# A nanobody against a Piscirickettsiaceae antitoxin

The starting design was a 114-residue nanobody modelled against a putative toxin-antitoxin system antitoxin component (TIGR02293 family) from Piscirickettsiaceae. All structures and binding effects here were computed, and none was measured.

Target: MGTVIDTSVWSVADIPRGGLRLLNEVERGFKHSTLKRVAEYSGVSQQSLIESLGLNRSTYNRRASVGRLNQDESDRLYRFTEVLSSAIELFEGDKLAAKNWLQSPVKGLGDRAPIDLIKTQAGSEMVLRLIGRLEDGVFT

Starting design: QVQLVETGGGLVQPGGSLRLSCTASGFTLIDHAVTWYRQAPGKQRELVAVILKGGIGTNYTDSVRGRFTISRDNTKNMVYLQMNSLKPEDTAVYYCNVRKLDSWGQGTQVTVSS

Computed backbone of the complex, before any changes:
Amino acid sequence: MGTVIDTSVWSVADIPRGGLRLLNEVERGFKHSTLKRVAEYSGVSQQSLIESLGLNRSTYNRRASVGRLNQDESDRLYRFTEVLSSAIELFEGDKLAAKNWLQSPVKGLGDRAPIDLIKTQAGSEMVLRLIGRLEDGVFT
Amino acid sequence: QVQLVETGGGLVQPGGSLRLSCTASGFTLIDHAVTWYRQAPGKQRELVAVILKGGIGTNYTDSVRGRFTISRDNTKNMVYLQMNSLKPEDTAVYYCNVRKLDSWGQGTQVTVSS
């Protein structure tokens, strides 16, 4: 295997881990480049990620001149990043397996793909809860 | 130290079936996610199937979904890939992998040809 060791999505995308730093960065809006970094890390195209988050494409494109996403866009990207991070952990660091799972019909989600459920907080929580159940089932 | 060995490859006609096996020495497969990858000549390795720790969760790449089944036998410390309805496109060297340990086998050749 190659010698490059992947860092976490949080580090690669420059998203603060928790606390007031995270809250302030979400309220300020993540850097516009953050979505691109998360997309590249995950292997999901920018277009697909924008659609999966339910973002408006033309509004997102206009954000480039401002340099930052707005608060709602940042919060949605944060929620996806949580799901992505958890899925990668479920697959023991295998990003390709995690990406494949996120895009696959999953019986525990009514045969919907996890990536199709992240437009809402309820959907994101549902996916995170399933990941937790899958991890707990291995340990029982 | 940590070793994976793939077996069960061979030459088969289109529409045929093969069962690949992955065995481990130096560790217990039930404690890890196990992934099958394949690599055709001149191409990058691609994901085929994955089975999560404990054997409950599985997933597949779209091109094999419904034709391939990944499973494990914890009493034998083995993981299997049952390949049905094989197509010429499935011709490749198949590898099992435990990503957390960065452990790969030497692979087993599957050739689907009339």

Numbering runs sequentially along each chain, without an antibody scheme.

The binder's CDR2 laid Val50 and Leu52 against a hydrophobic patch formed by target Leu90, Phe91 and Leu134, while CDR1 and CDR3 met an acidic loop carrying target Glu92 and Asp94. The framework took part too: binder Tyr37 hydrogen-bonded to target Asp94, and binder Leu47 rested on a target helix at Leu96, Ala97 and Asn100.

## The acidic loop and the neighbouring CDR2

The first mutant carried R99K, replacing a CDR3 arginine that formed a salt bridge with target Asp94. The predicted call was better binding, and the mutation was kept. Lys99 still lay against the aspartate, but without the salt bridge, so the contacts did not explain the gain.

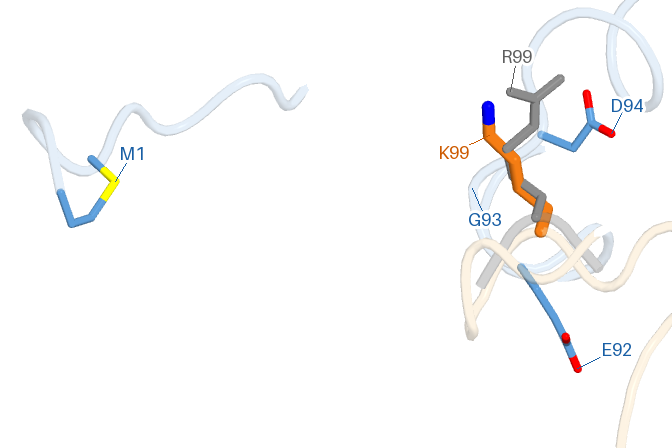
R99K beside target Glu92, Gly93 and Asp94, with the old side chain gray, the new one orange and target residues blue. Dashes in these pictures mark polar contacts in a single prediction; some don't hold up in repeat predictions, and the text doesn't count them.

Next came A33K in CDR1 with V98N in CDR3. Binder Ala33 sat against target Glu92 and hydrogen-bonded to it through the backbone, while binder Val98 only grazed it. Introducing the pair was predicted to lower binding sharply, and it was dropped. No reliable pose emerged. Lysine may have been too long for the site despite its complementary charge, but either mutation could have been responsible.

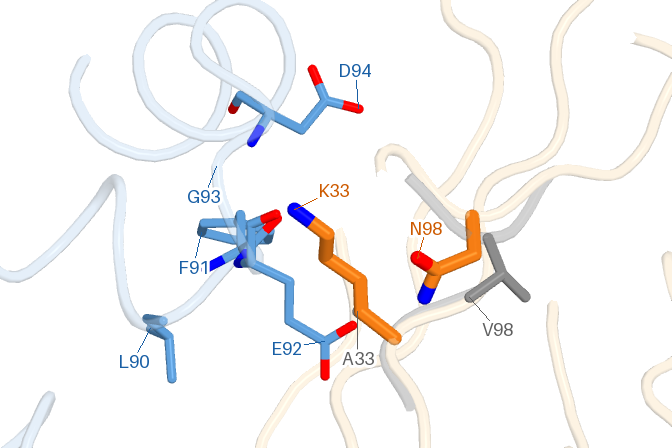
A33K and V98N laid onto the earlier pose, near target Phe91, Glu92 and Asp94.

H32Q and V50W changed a CDR1 histidine that brushed target Glu92 and the CDR2 valine resting on target Phe91. The model expected binding to fall steeply from the best design so far. The mutant could not be placed with confidence. Tryptophan plausibly overfilled the valine's space, although it was never tested alone.

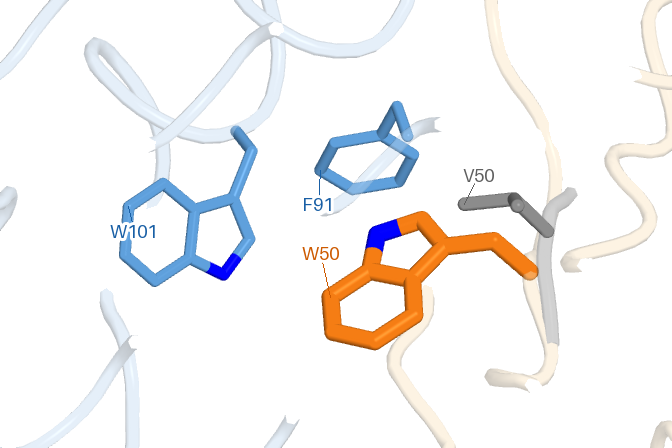
V50W beside target Phe91 and Trp101.

T35L in CDR1 and G57R in CDR2 enlarged residues that lightly touched target Asp94 and Leu134, respectively. If the binder took on both, its engagement would likely be severely impaired, so neither was kept. With the pose uncertain, crowding at either site was only a guess.

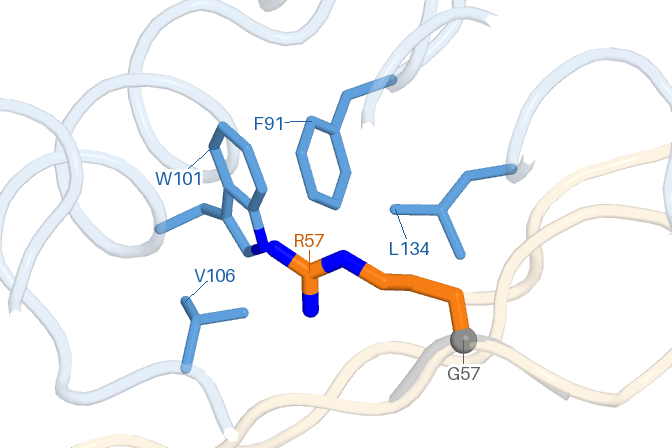
G57R laid onto the earlier pose, near target Phe91, Trp101 and Leu134.

G54R altered a CDR2 glycine that had no consistent contact with the target. For this mutant, predicted affinity held steady, and the mutation was not adopted. The arginine found no regular partner either, which suggested that it faced solvent.

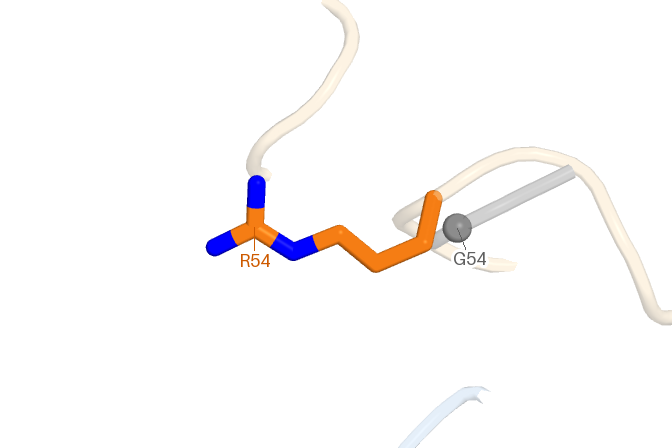
G54R, with no target residue close enough to be drawn.

A33T returned to the alanine beside target Glu92. Following this mutation, the binder was predicted to bind more weakly, so alanine stayed. Threonine preserved both the backbone hydrogen bond and the packing, leaving the loss unexplained by contacts. Its branched side chain may have suited the local loop shape less well.

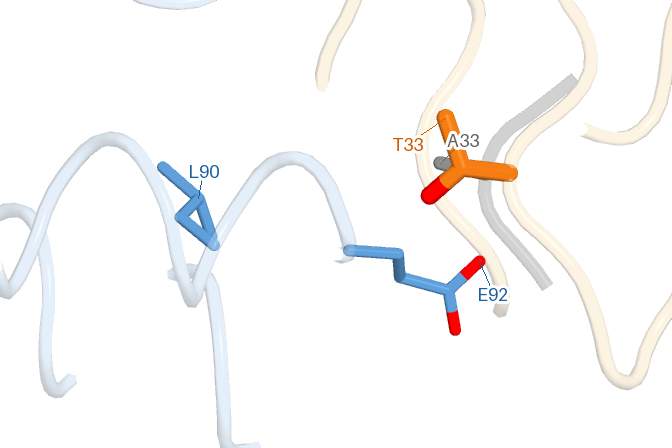
A33T beside target Leu90 and Glu92.

## CDR1 and the far side of CDR2

A33P changed the same alanine and came with I56A, which shortened a CDR2 side chain lying on target Phe139. The computed call was better binding, and both joined R99K in the best design so far. Binder Pro33 gave up the backbone hydrogen bond, as expected of a residue with no amide hydrogen, but touched target Phe91 as well as Glu92. Binder Ala56 met target Leu134, and binder His32 settled against target Glu92. Proline may have stiffened CDR1 while alanine let CDR2 approach the hydrophobic patch, but the credit could not be divided.

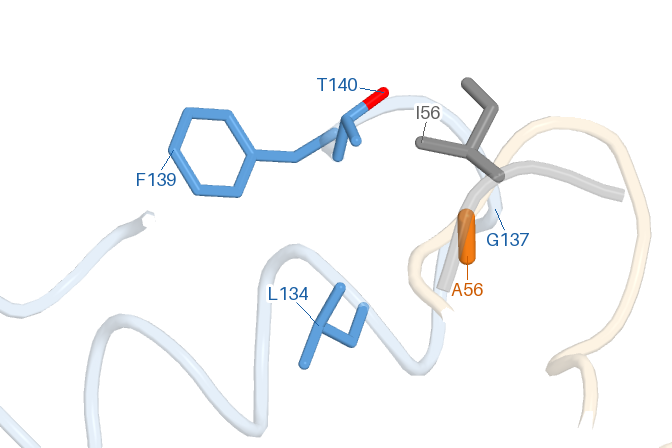
I56A among target Leu134, Gly137, Phe139 and Thr140.

P33T replaced the proline now contacting target Phe91 and Glu92, and G55D changed a CDR2 glycine that skimmed target Phe139 and Thr140. Introducing both lowered predicted binding greatly, and they were discarded. There was no dependable pose. Threonine had already fared poorly here, and aspartate may have added repulsion near the target's C-terminal carboxylate.

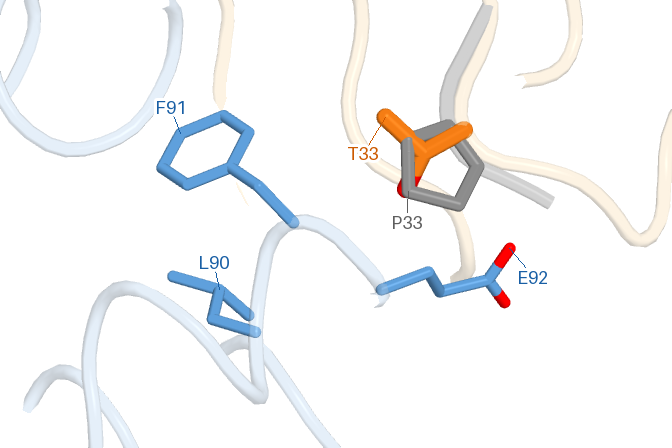
P33T laid onto the earlier pose, beside target Leu90, Phe91 and Glu92.

P33G removed the same ring, together with N59L. Binder Asn59, in CDR2, hydrogen-bonded to target Asn100 and Ser104 and leaned on target Trp101. For this pair, the model expected binding to fall far below the best design so far. The binder's placement became uncertain. Glycine loosens a loop and leucine's side chain cannot form hydrogen bonds, so both mutations were plausible causes.

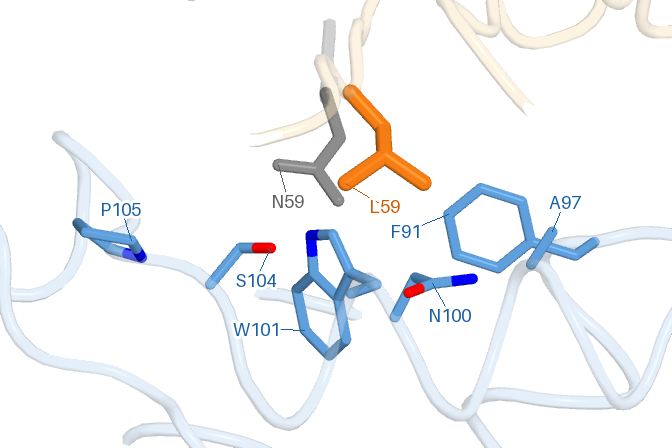
N59L near target Asn100, Trp101 and Ser104.

T35I changed only the CDR1 threonine at the edge of target Asp94. With isoleucine there, engagement would likely be impaired, and threonine was retained. Binder Ile35 pressed on the aspartate and binder Lys99 reached target Glu92, but binder Asn59 lost its packing against target Trp101. A larger nonpolar group may have shifted the binder or screened the carboxylate from water; a closer contact is not necessarily a favorable one.

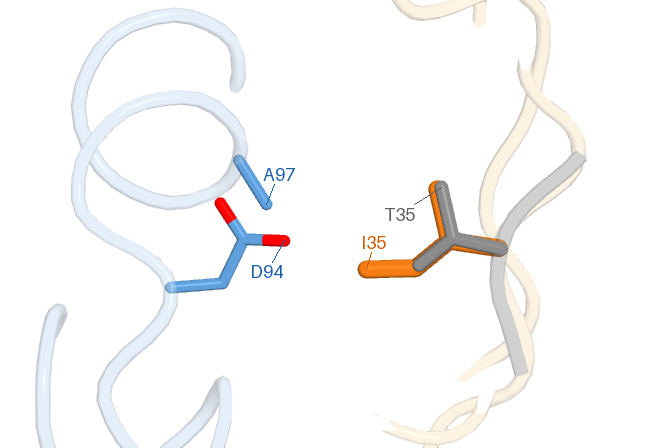
T35I beside target Asp94 and Ala97.

P33Y and N59I again replaced the proline on target Phe91 and Glu92 and the asparagine bonded to target Asn100 and Ser104. This mutant's predicted affinity declined heavily, and it was set aside. It gave no trustworthy pose. Excess bulk in CDR1 and lost hydrogen bonds in CDR2 were both possible, but binder Asn59 was never mutated alone.

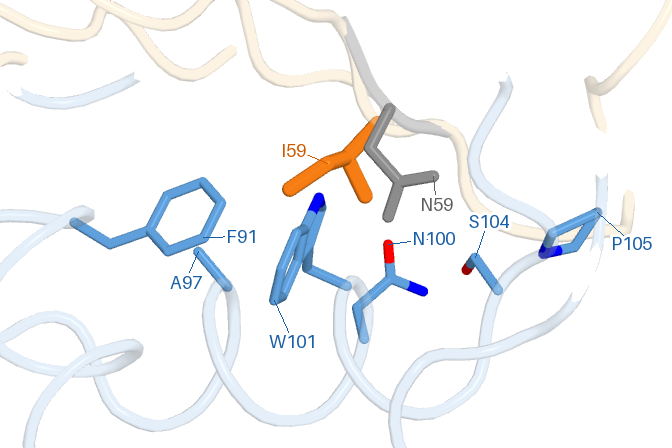
N59I laid onto the earlier pose, near target Asn100, Trp101 and Ser104.

## Around the hydrophobic patch and the target's tail

V50T gave a hydroxyl to the side chain on target Phe91, while G54R revisited the glycine that lacked a steady partner. Following these mutations, the binder was predicted to bind more strongly, and both were carried forward. Binder Thr50 stayed on the phenylalanine, binder Arg54 grazed target Gly137, and binder Lys53 gained packing against that glycine. G54R alone had been neutral, which pointed toward threonine or the combination, although that test preceded A33P and I56A.

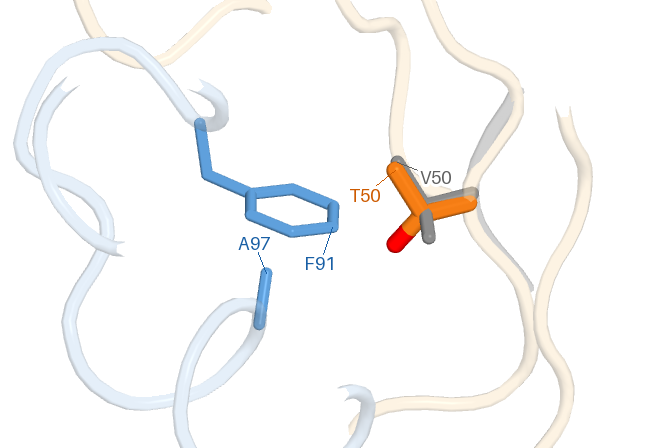
V50T beside target Phe91 and Ala97.

T50D then replaced the threonine on target Phe91 with aspartate. The predicted call was far worse binding, so threonine remained. No convincing pose was found. Burying a charge against an aromatic ring probably cost much more than burying valine or a neutral hydroxyl.

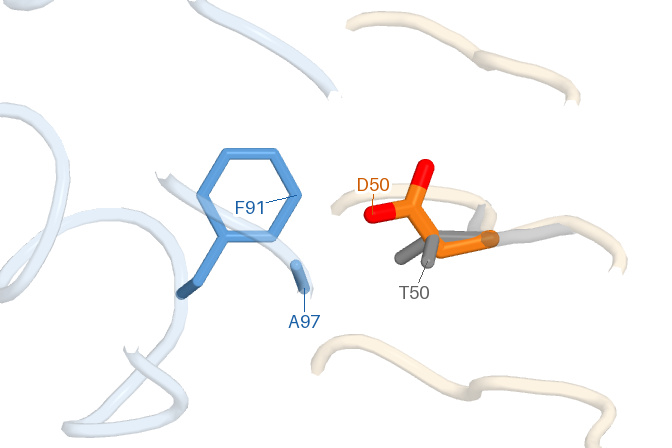
T50D laid onto the earlier pose, beside target Phe91 and Ala97.

T35S trimmed the threonine lightly touching target Asp94 and Ala97, and K100S shortened a CDR3 lysine lying against target Glu92. Introducing both left predicted binding intact, and the best design so far was unchanged. Binder Ser35 kept its faint contacts, while binder Ser100 hydrogen-bonded to the glutamate, perhaps an even trade for the lysine's packing.

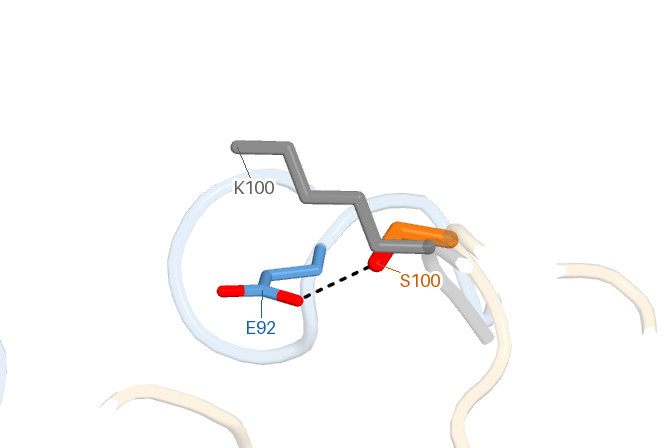
K100S beside target Glu92.

L52Y changed the CDR2 leucine that bridged target Leu90, Phe91 and Leu134. The model expected binding to fall sharply, and leucine was kept. The complex could not be modelled reliably. Tyrosine's long, rigid ring and polar tip probably did not fit where leucine had nestled between helices.

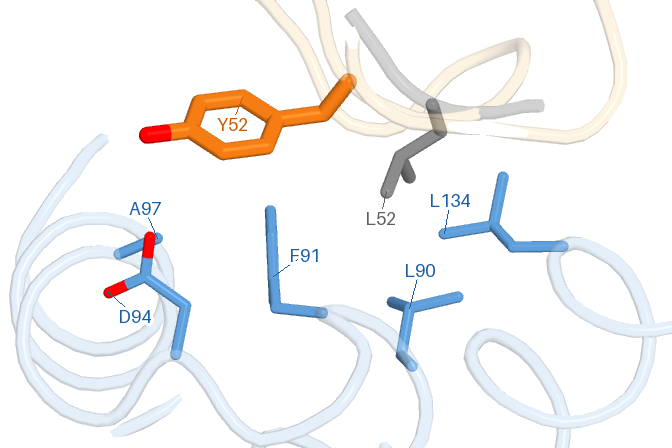
L52Y among target Leu90, Phe91 and Leu134.

T50V restored valine against target Phe91, and G55L replaced the glycine that brushed target Phe139. If the binder took on both, its engagement would likely be preserved; neither was adopted. Valine kept the aromatic contact, binder Leu55 formed backbone-to-backbone hydrogen bonds with target Gly137 and Phe139, and binder Lys53 gained a salt bridge to target Glu135. These additions may have offset the loss of threonine, or both mutations may have mattered little.

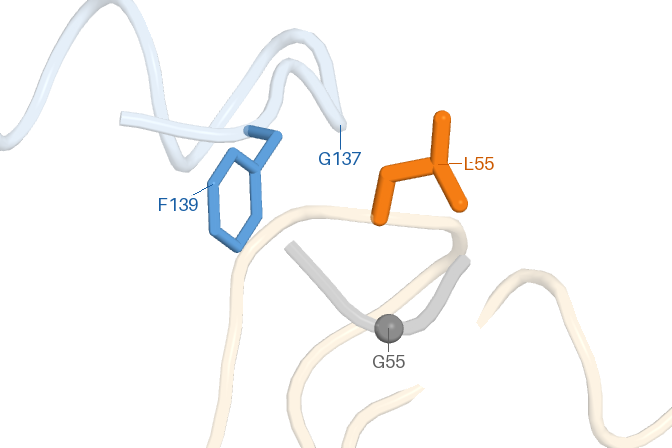
G55L beside target Gly137 and Phe139.

L52P altered the leucine in the hydrophobic patch, and K53N replaced a CDR2 lysine that lay along target Glu135, Asp136 and Gly137 and hydrogen-bonded to the glutamate's backbone. This mutant's predicted affinity declined greatly, and it was rejected. Binder Pro52 reached only target Phe91, while binder Asn53 scarcely touched target Leu134. Binder Ala56 lost its packing on that leucine, although binder Asn59 gained packing on target Asn100. CDR2 seemed to have lost much of its grip, with neither mutation isolated as the cause.

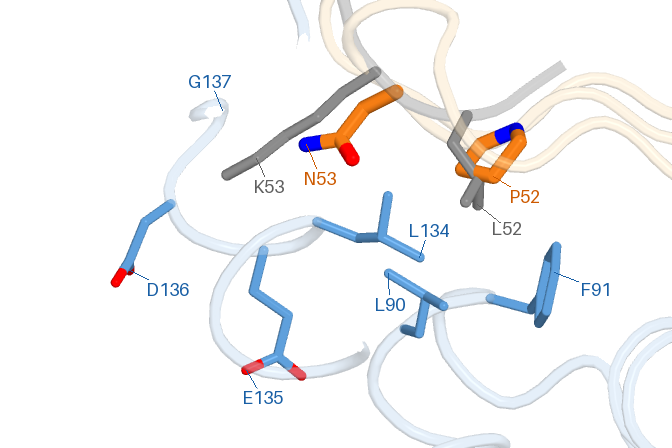
L52P and K53N near target Phe91, Leu134, Glu135 and Gly137.

## The whole interface

The best design overall carried A33P, V50T, G54R, I56A and R99K. It was predicted to bind far better than the start, with a confidently modelled interface.

Final design: QVQLVETGGGLVQPGGSLRLSCTASGFTLIDHPVTWYRQAPGKQRELVATILKRGAGTNYTDSVRGRFTISRDNTKNMVYLQMNSLKPEDTAVYYCNVKKLDSWGQGTQVTVSS

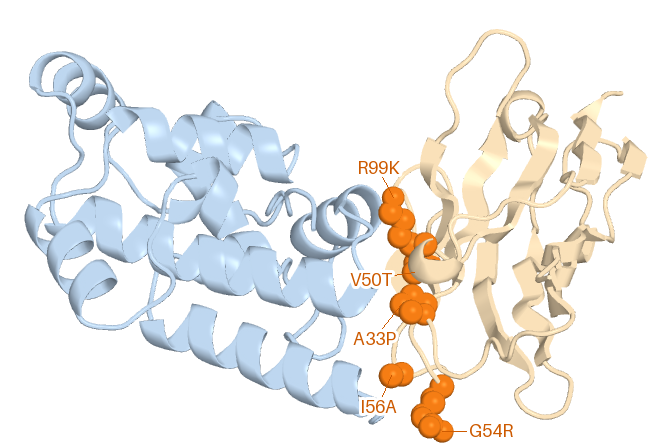
The final complex, with the target pale blue, the binder pale orange and side chains that differ from the start as orange spheres.

At the target's hydrophobic patch, the predictions favored binder Leu52 and a small, uncharged residue at binder position 50, threonine or valine. Beside the acidic loop they favored lysine over arginine at binder position 99 and a small polar side chain at 35. Binder Pro33 and Ala56 were favored as a pair, while binder positions 54, 55 and 100 accepted some variation.

The final model also placed binder Lys53 along the target's tail, binder His32 and Tyr37 in hydrogen bonds with the acidic loop, binder Leu47 on the helix, and binder Asn59 and Arg65 in hydrogen bonds with target Ser104. None of these was tested singly.

The predictions argued most clearly against aspartate at binder position 50 and tyrosine at 52, followed by threonine at 33 and isoleucine at 35. On the weaker evidence of paired mutations, they also discouraged bulky residues at binder positions 33, 50 and 57, proline at 52, aspartate at 55 and nonpolar replacements at 59.